# Reading the interface between a minibinder and an HU protein

The starting design is an 88-residue minibinder with three helices. Its first helix lies against the target's C-terminal strand and helix, and the loop that follows runs alongside that strand. Its second helix crosses a broad hydrophobic surface, while its third rests on a helix near the target's N-terminus. The target is an HU family DNA-binding protein from an unclassified Pseudoalteromonas.

Target sequence: MVKLKVNIKNLKTLAIAMAEQNNDFDVEKCEKAIQIILEKISNGIAKGDKTDIRQFGTITPVVYEPALRRNPATGDFVAKGYTVKAHFRPATKLKNMVA

Starting binder sequence: SEEKERRLRALLRQALENFQEAVRRLSVGDPNYDRNLQIVVLALIALAGVVDAFKKYKNGEISVDEAIRIAESILKRYEEIVAEIRSQ

Predicted starting complex, target first:
Amino acid sequence: MVKLKVNIKNLKTLAIAMAEQNNDFDVEKCEKAIQIILEKISNGIAKGDKTDIRQFGTITPVVYEPALRRNPATGDFVAKGYTVKAHFRPATKLKNMVA
Amino acid sequence: SEEKERRLRALLRQALENFQEAVRRLSVGDPNYDRNLQIVVLALIALAGVVDAFKKYKNGEISVDEAIRIAESILKRYEEIVAEIRSQ
């Protein structure tokens, strides 16, 4: 359960490297922001909700219904393995930066 | 120069592609879900840092050379951390 267990070692290492590049990047603020972002993404996917990441775009859960299978003993159809994945749609401004 | 701006945009594109790849790996019920979510957040942090460097260059706050140095440093560190995570 990722939102209750933050692997701050790896995230903190990258945040420190970024703080060296940006005076506004206080390490304590980075840790809090990391936890908020992690929880926001995890909760959105769990609820089937979009996650808006301001200035960057939107993470959208996508439900795939791969197959129905028949139970040979009863003849009933059994829903087999709904898959919930995620897609990121970049904001127009971000797409223009990378163009 | 035009060549250096093309390099900077390529680094920004790489950061975006890293983030999109990380998000595509998220699948509910995957035994690696928690690890993949960590990598998504790492890729987002890296992307935000590279975007910040690009904006500072476009605003005249830093040179294109400095923006490239910052972007390369961030992406190198991101790649090292992700490689370590995936080797576990």
């Amino acid at each position: 359960m990722v939102k209750l267990k933050v692997n701050i070692k790896n995230l903190k290492t990258l945040a420190i490297a970024m703080a060296e590049q940006n005076n506004d990047f206080d390490v304590e603020k980075c840790e809090k922001a990391i936890q908020i972002i992690l929880e926001k993404i995890s909760n959105g996917i769990a609820k089937g909700d979009k996650t808006d990441i301001r200035q960057f775009g939107t993470i959208t859960p996508v439900v795939y219904e791969p197959a129905l299978r028949r139970n040979p003993a009863t003849g009933d159809f059994v829903a087999k393995g709904y898959t919930v994945k995620a897609h990121f749609r970049p904001a127009t401004k971000l797409k223009n930066m990378v163009a | 120069s035009e060549e250096k701006e093309r390099r900077l945009r390529a680094l920004l594109r790489q950061a975006l592609e890293n983030f999109q790849e990380a998000v595509r790996r998220l699948s509910v019920g995957d035994p690696n879900y928690d690890r993949n979510l960590q990598i998504v957040v790492l890729a987002l942090i890296a992307l935000a840092g590279v975007v910040d460097a690009f904006k500072k260059y476009k605003n005249g706050e830093i040179s294109v050379d400095e923006a490239i140095r910052i972007a390369e440093s961030i992406l190198k560190r991101y790649e090292e951390i992700v490689a370590e995570i995936r080797s576990q």

All structures and outcomes here come from computation, so they are plausible predictions that no experiment has checked. Each variant is made from, and compared with, the baseline, meaning the best design so far.

## 1. V28M/L44W

What happens when V28M in the loop and L44W in helix 2 both add hydrophobic bulk?

Result: The variant is predicted to bind more weakly, and the baseline stays. Binder M28 keeps its backbone hydrogen bond to target V84 and reaches target I45 and A46. W44 retains leucine's contacts with target I37 and I53 and adds F56. These gains do not explain the outcome, a reminder that more contact need not mean a better fit.

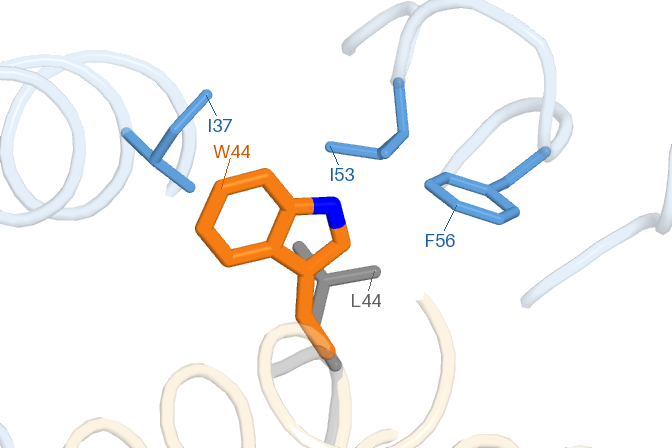
L44W is shown with the old side chain in gray, the new one in orange, and target I37, I53 and F56 in blue. These views use one predicted model apiece and draw its polar contacts as dashes; the description keeps to bonds found in a majority of the models.

## 2. R13E/L16Y/I81A

How does the interface respond to a charge reversal, a new ring and a shortened side chain in R13E/L16Y/I81A?

Result: The predicted effect is strongly negative, and the edits are dropped. E13 loses arginine's hydrogen bond to the backbone of target V98. Y16 trades target F88 for L94, while A81 keeps target N10 but leaves T13 and L14. Losses on both outer helices may add up, though no single edit can be blamed.

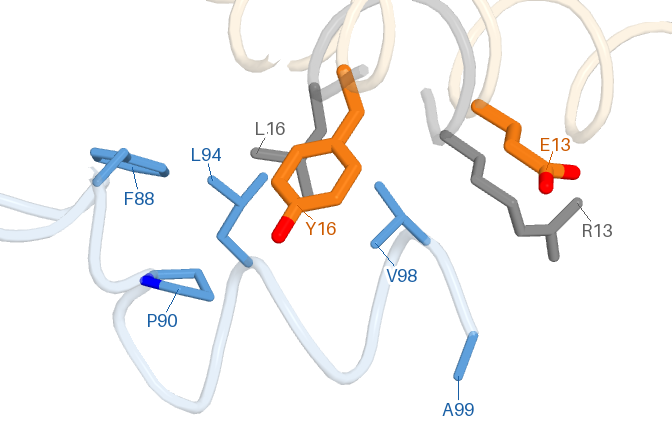
L16Y and R13E appear beside target F88, P90, L94, V98 and A99.

## 3. L44I/K56I

What do two isoleucines in helix 2, L44I/K56I, do?

Result: The calculation disfavors the pair, so it is set aside. Position 44 keeps target I53 but exchanges I37 for F56. Position 56 only grazes target N22 before and after. Isoleucine branches closer to the backbone than leucine, which may suit the surface around position 44 less well.

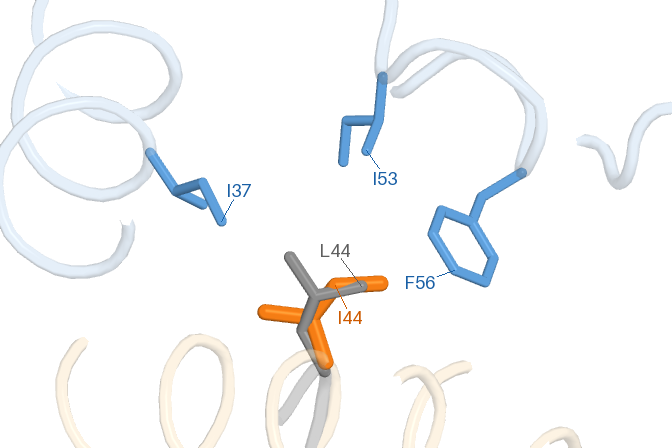
L44I is drawn with target I37, I53 and F56.

## 4. I45L/F54L

And if two other helix 2 residues become leucine, in I45L/F54L?

Result: The edits are predicted to be tolerated, with no clear gain, so the baseline stands. L45 keeps target L14, M18 and I34 and also reaches A15 and C30. L54 meets target M97 as phenylalanine does, suggesting that this contact does not require a ring.

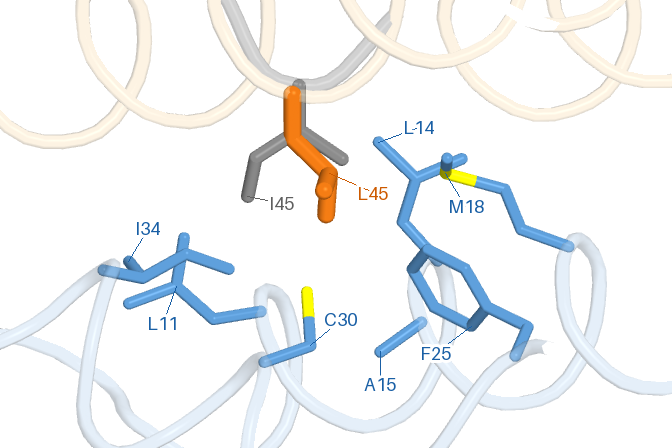
I45L sits among target L14, A15, M18, C30 and I34.

## 5. Q20R/L44Q

What follows from Q20R/L44Q, which puts a charge on helix 1 and an amide on helix 2?

Result: This pair is predicted to diminish binding and is not kept. R20 settles against target P90, which glutamine only brushes. Q44 holds target I53 but loses I37. An amide among hydrocarbon side chains gives up water without finding good hydrogen-bond partners, a plausible cost here.

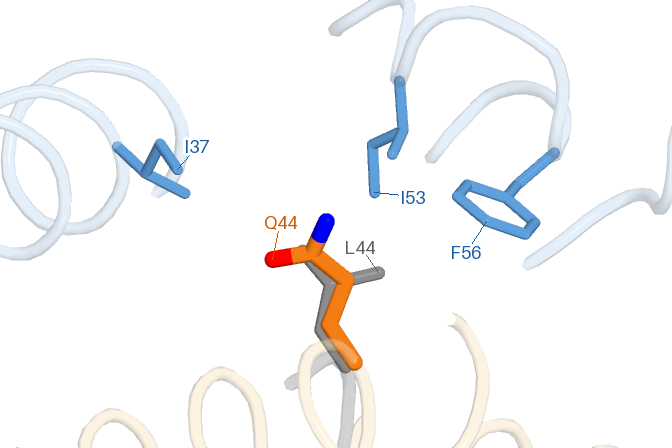
L44Q is shown near target I37, I53 and F56.

## 6. Q20E/V23I

How does helix 1 take an acid and an extra methyl group, Q20E/V23I?

Result: Predicted binding is essentially unchanged, as is the baseline. Position 20 remains at the fringe of target F88 and P90. I23 touches target I59, A86, H87 and F88 just as valine does, so this site appears to have room for the added carbon.

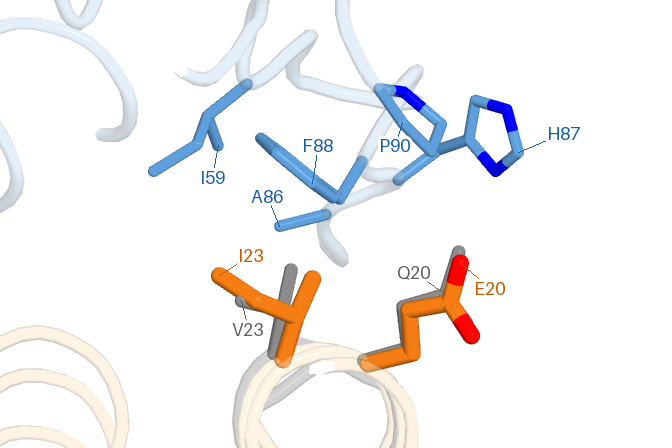
V23I and Q20E appear with target I59, A86, H87, F88 and P90.

## 7. R13L/V23L/L42Q

What if helix 1 gains two leucines and helix 2 gives one up, in R13L/V23L/L42Q?

Result: The variant is predicted to bind far more weakly and is discarded. L13 touches target V98 but cannot make arginine's hydrogen bond. L23 loses target H87, and Q42 keeps target L14 but loses L11. Binder Q38 and V41 also part from target L11, so a loosening of that hydrophobic patch may contribute.

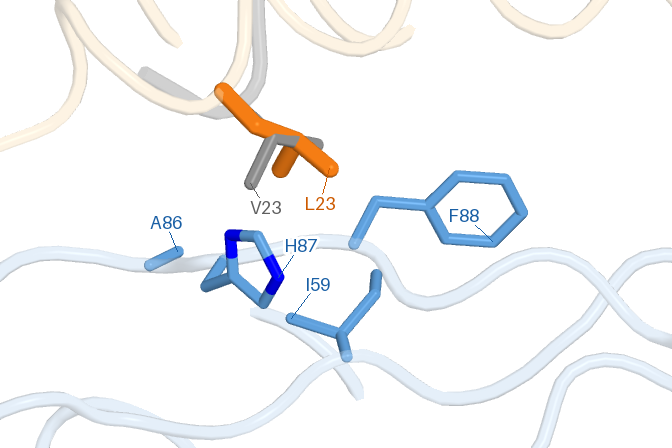
V23L is drawn against target I59, A86, H87 and F88.

## 8. R9N/L16A/Y78F

What comes of making three side chains smaller with R9N/L16A/Y78F?

Result: The combination is predicted to be damaging, leaving the baseline in place. N9 loses the hydrogen bond to the backbone of target M97. Where leucine covers target F88, P90 and V98, A16 only skims V98. Position 78 hardly engages target L14 in either form, making the helix 1 edits the likelier cause.

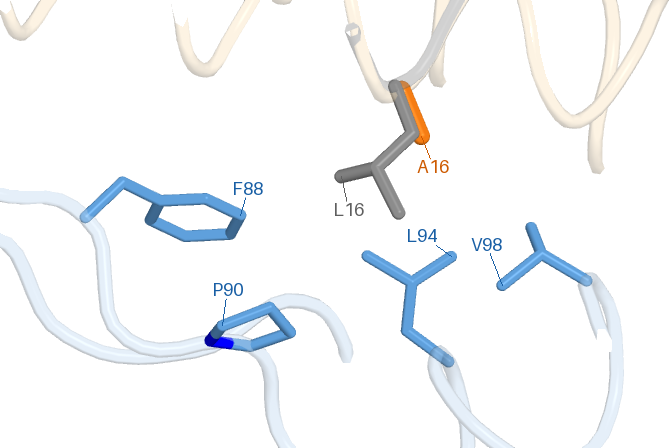
L16A faces target F88, P90, L94 and V98.

## 9. L26W/I85L

How does L26W/I85L fare, with tryptophan in the loop and leucine near the binder's end?

Result: It is strongly disfavored by the calculation and goes no further. W26 keeps target A86 and adds I41 and I45, while L85 draws back from target N10. Meanwhile, binder V23 loses target I59 and binder L37 loses target I41. The large ring may win its contacts by displacing its neighbors.

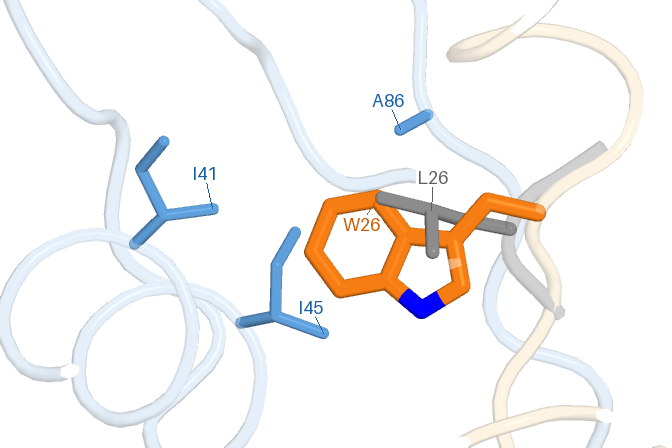
L26W is shown with target I41, I45 and A86.

## 10. L26D/L47H

What happens when two leucines turn polar in L26D/L47H?

Result: The pair is predicted to be severely damaging and is rejected. In the baseline, L26 rests on target A86 and L47 on target F56. The variant cannot be placed reliably on the target, so its contacts are unknown. Polar groups probably suit these nonpolar partners poorly, but the two effects cannot be separated.

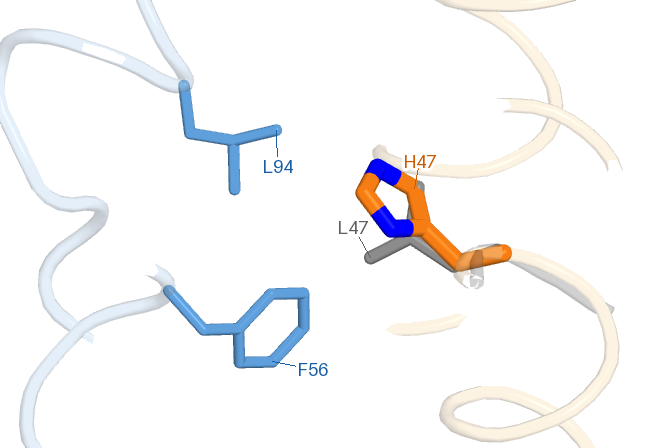
L47H appears beside target F56 and L94.

## 11. F19L/I81Y

Does it matter if F19L/I81Y removes a ring from helix 1 and adds one to helix 3?

Result: The predicted effect is about neutral, and the baseline is retained. L19 preserves the contact with target F88, and Y81 keeps target T13 and L14 while leaving N10. Hydrogen bonds from binder K55 to target Q55 and binder R69 to target Q21 disappear, suggesting that neither is essential.

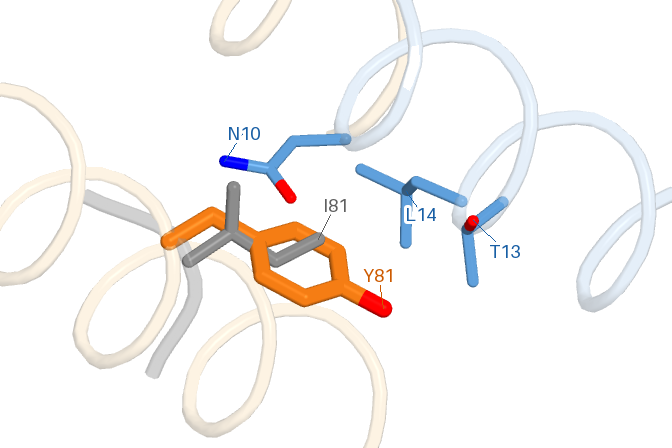
I81Y is drawn with target N10, T13 and L14.

## 12. V23I/Q38I

What does isoleucine at position 23 do with a different partner, in V23I/Q38I?

Result: The variant is predicted to bind about as well as the baseline, which stays. I23 again preserves valine's contacts. Position 38 moves from target N7 and L11 to V6, and binder L26 loses target A86. These shifts may be minor or may offset one another.

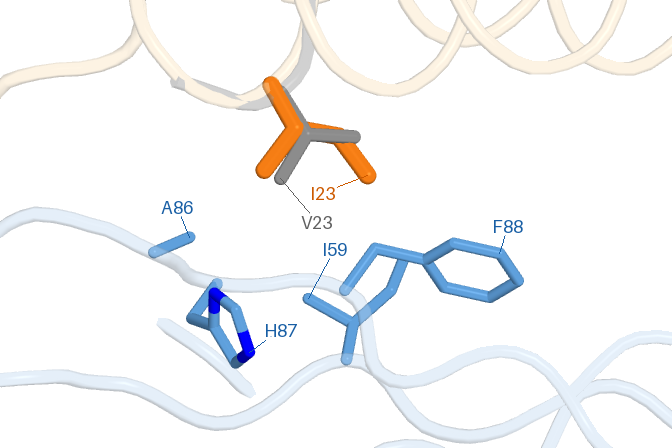
V23I sits beside target I59, A86, H87 and F88.

## 13. L44V/F54Y

How does helix 2 respond to a shorter branch and an added hydroxyl, L44V/F54Y?

Result: The edits are predicted to diminish binding sharply and are dropped. V44 keeps target I53 and trades I37 for F56, while Y54 still meets target M97. Every variant replacing L44 has fared worse, which suggests a preference for leucine's shape, although each carries a second edit. Losing target I37 cannot be the whole reason, since tryptophan keeps it.

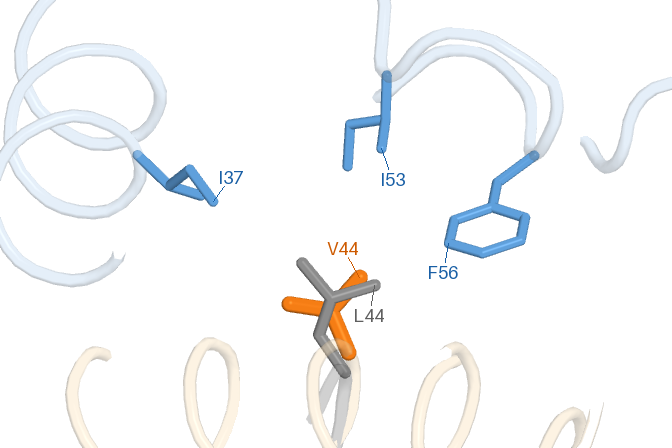
L44V is shown against target I37, I53 and F56.

## 14. R9Q/L12F

What does R9Q/L12F do opposite the target's C-terminal helix?

Result: Weaker binding is predicted, so neither edit is kept. The hydrogen bond from position 9 moves from the backbone of target M97 to that of V98. F12 exchanges target M97 for L94, and binder L16 loses target V98. Helix 1 may sit less snugly once both edited positions let go of target M97.

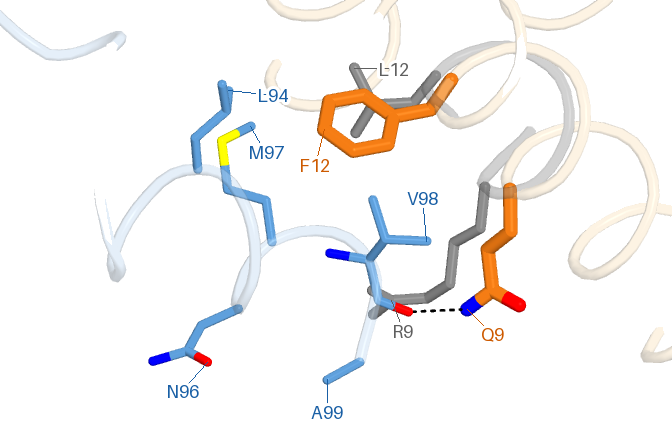
L12F and R9Q appear with target L94, N96, M97, V98 and A99.

## 15. F19M/S27D/I45L

What happens when F19M/S27D/I45L combines two hydrophobic swaps with an acid in the loop?

Result: The variant is predicted to bind more tightly and becomes the baseline. M19 keeps target F88. D27 stays against target K85 and adds a hydrogen bond to target T83. L45 gains target A15 and C30 while leaving I34. Since I45L earlier appears in a neutral pair, the aspartate, a hydrogen-bond acceptor beside a lysine, is an appealing explanation, but no variant isolates it.

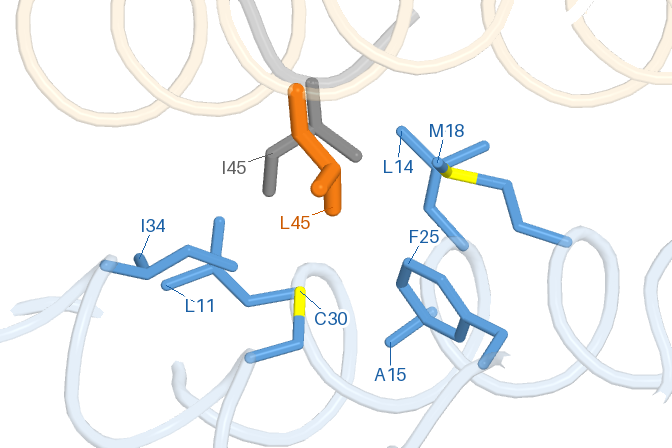
I45L is drawn among target L14, A15, M18, C30 and I34.

## 16. Q38E/D52Q

What is the effect of moving a negative charge along helix 2 with Q38E/D52Q?

Result: The pair is predicted to be advantageous, and both edits carry forward. In the baseline, Q38 now touches target V6 and N7 and hydrogen-bonds to target N10. E38 keeps the V6 contact and that bond. Q52 bonds to target N22 as aspartate does. The contacts leave the gain unexplained.

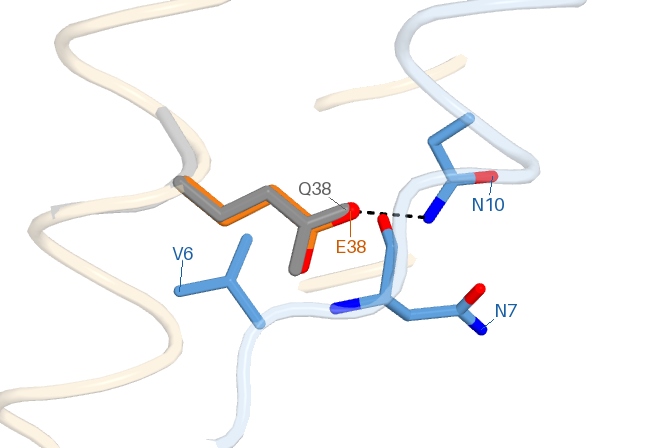
Q38E is shown beside target V6, N7 and N10.

## 17. E38S/K56Y/R77V

What if E38S/K56Y/R77V replaces three charged residues with neutral ones?

Result: The predicted effect is negative, and the baseline holds. S38 loses the hydrogen bond to target N10. Y56 still bonds to target N22 but lacks the salt bridge that the baseline's K56 makes with target D24, and binder Q52 loses its own bond to target N22. V77 keeps target L14 and adds A17, apparently too little to offset the polar losses.

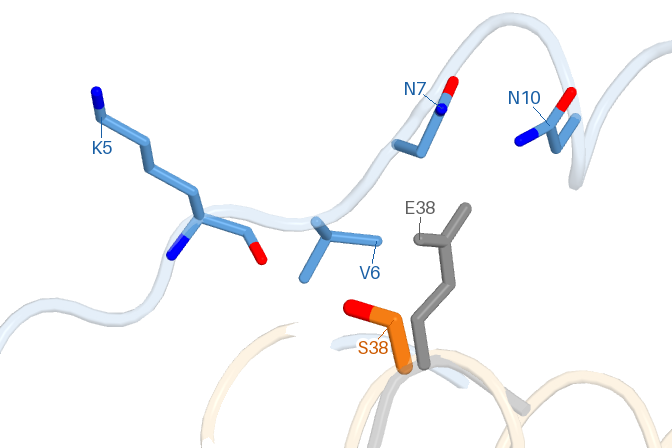
E38S appears with target K5, V6, N7 and N10.

## 18. L26I/V41G

How does the design respond when L26I/V41G reshapes a loop side chain and puts glycine in helix 2?

Result: The edits are predicted to boost binding, and both are adopted. I26 keeps target A86, while G41 largely gives up valine's contacts with target L11 and L38. Elsewhere, binder L44 reaches target I34, and binder D27 and V28 engage target T83, though binder L37 loses target I41 and S42. Glycine usually destabilizes a helix, but removing bulk may let its neighbors settle better here. Either edit could be responsible.

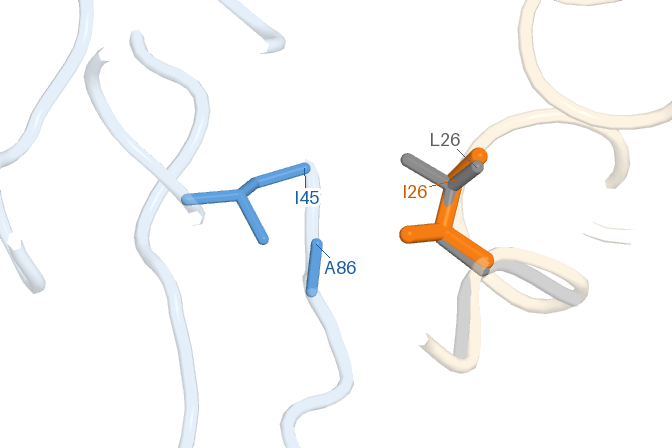
L26I is drawn with target I45 and A86.

## The resulting design

The best design is variant 18, which carries F19M/L26I/S27D/Q38E/V41G/I45L/D52Q. It is strongly favored over the start by the calculation, and its interface is modelled with confidence.

Final binder sequence: SEEKERRLRALLRQALENMQEAVRRIDVGDPNYDRNLEIVGLALLALAGVVQAFKKYKNGEISVDEAIRIAESILKRYEEIVAEIRSQ

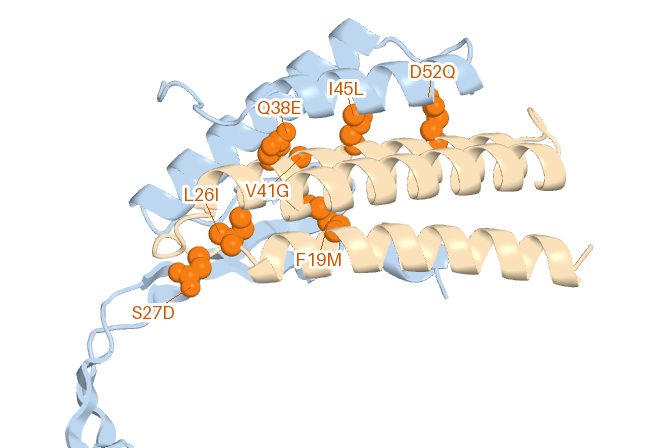
The whole final complex shows the target in pale blue, the binder in pale orange, and side chains that differ from the start as orange spheres.

## What does this target want from a binder?

The predictions favor a hydrophobic center built from medium-sized side chains. Binder L44 meets target I34, I37, I53 and F56, with binder L47 also against F56. Binder L42 and L45 cover target L11 and L14, while position 41 can be as small as glycine. On helix 1, they favor L12 and L16 against the target's C-terminal region, a hydrophobic residue at 19, and valine or isoleucine at 23.

Around that center, they favor polar groups with partners. Binder R9 and R13 bond to the backbone of target M97 and V98, binder D27 to target T83, and binder E38 to target N10. Binder Q52 and K56 meet target N22, and the lysine also pairs with target D24. In the loop, leucine or isoleucine suits position 26, and binder V28 makes a backbone hydrogen bond with target V84.

The predictions disfavor variants that replace L44, put polar residues at 42 or 47, place tryptophan or aspartate at 26, change L16 to alanine or tyrosine, or remove the arginines at 9 and 13. Because every variant combines edits, these preferences are inferences from patterns. Overall, the predictions favor side chains matched to the local shape and polarity over added bulk.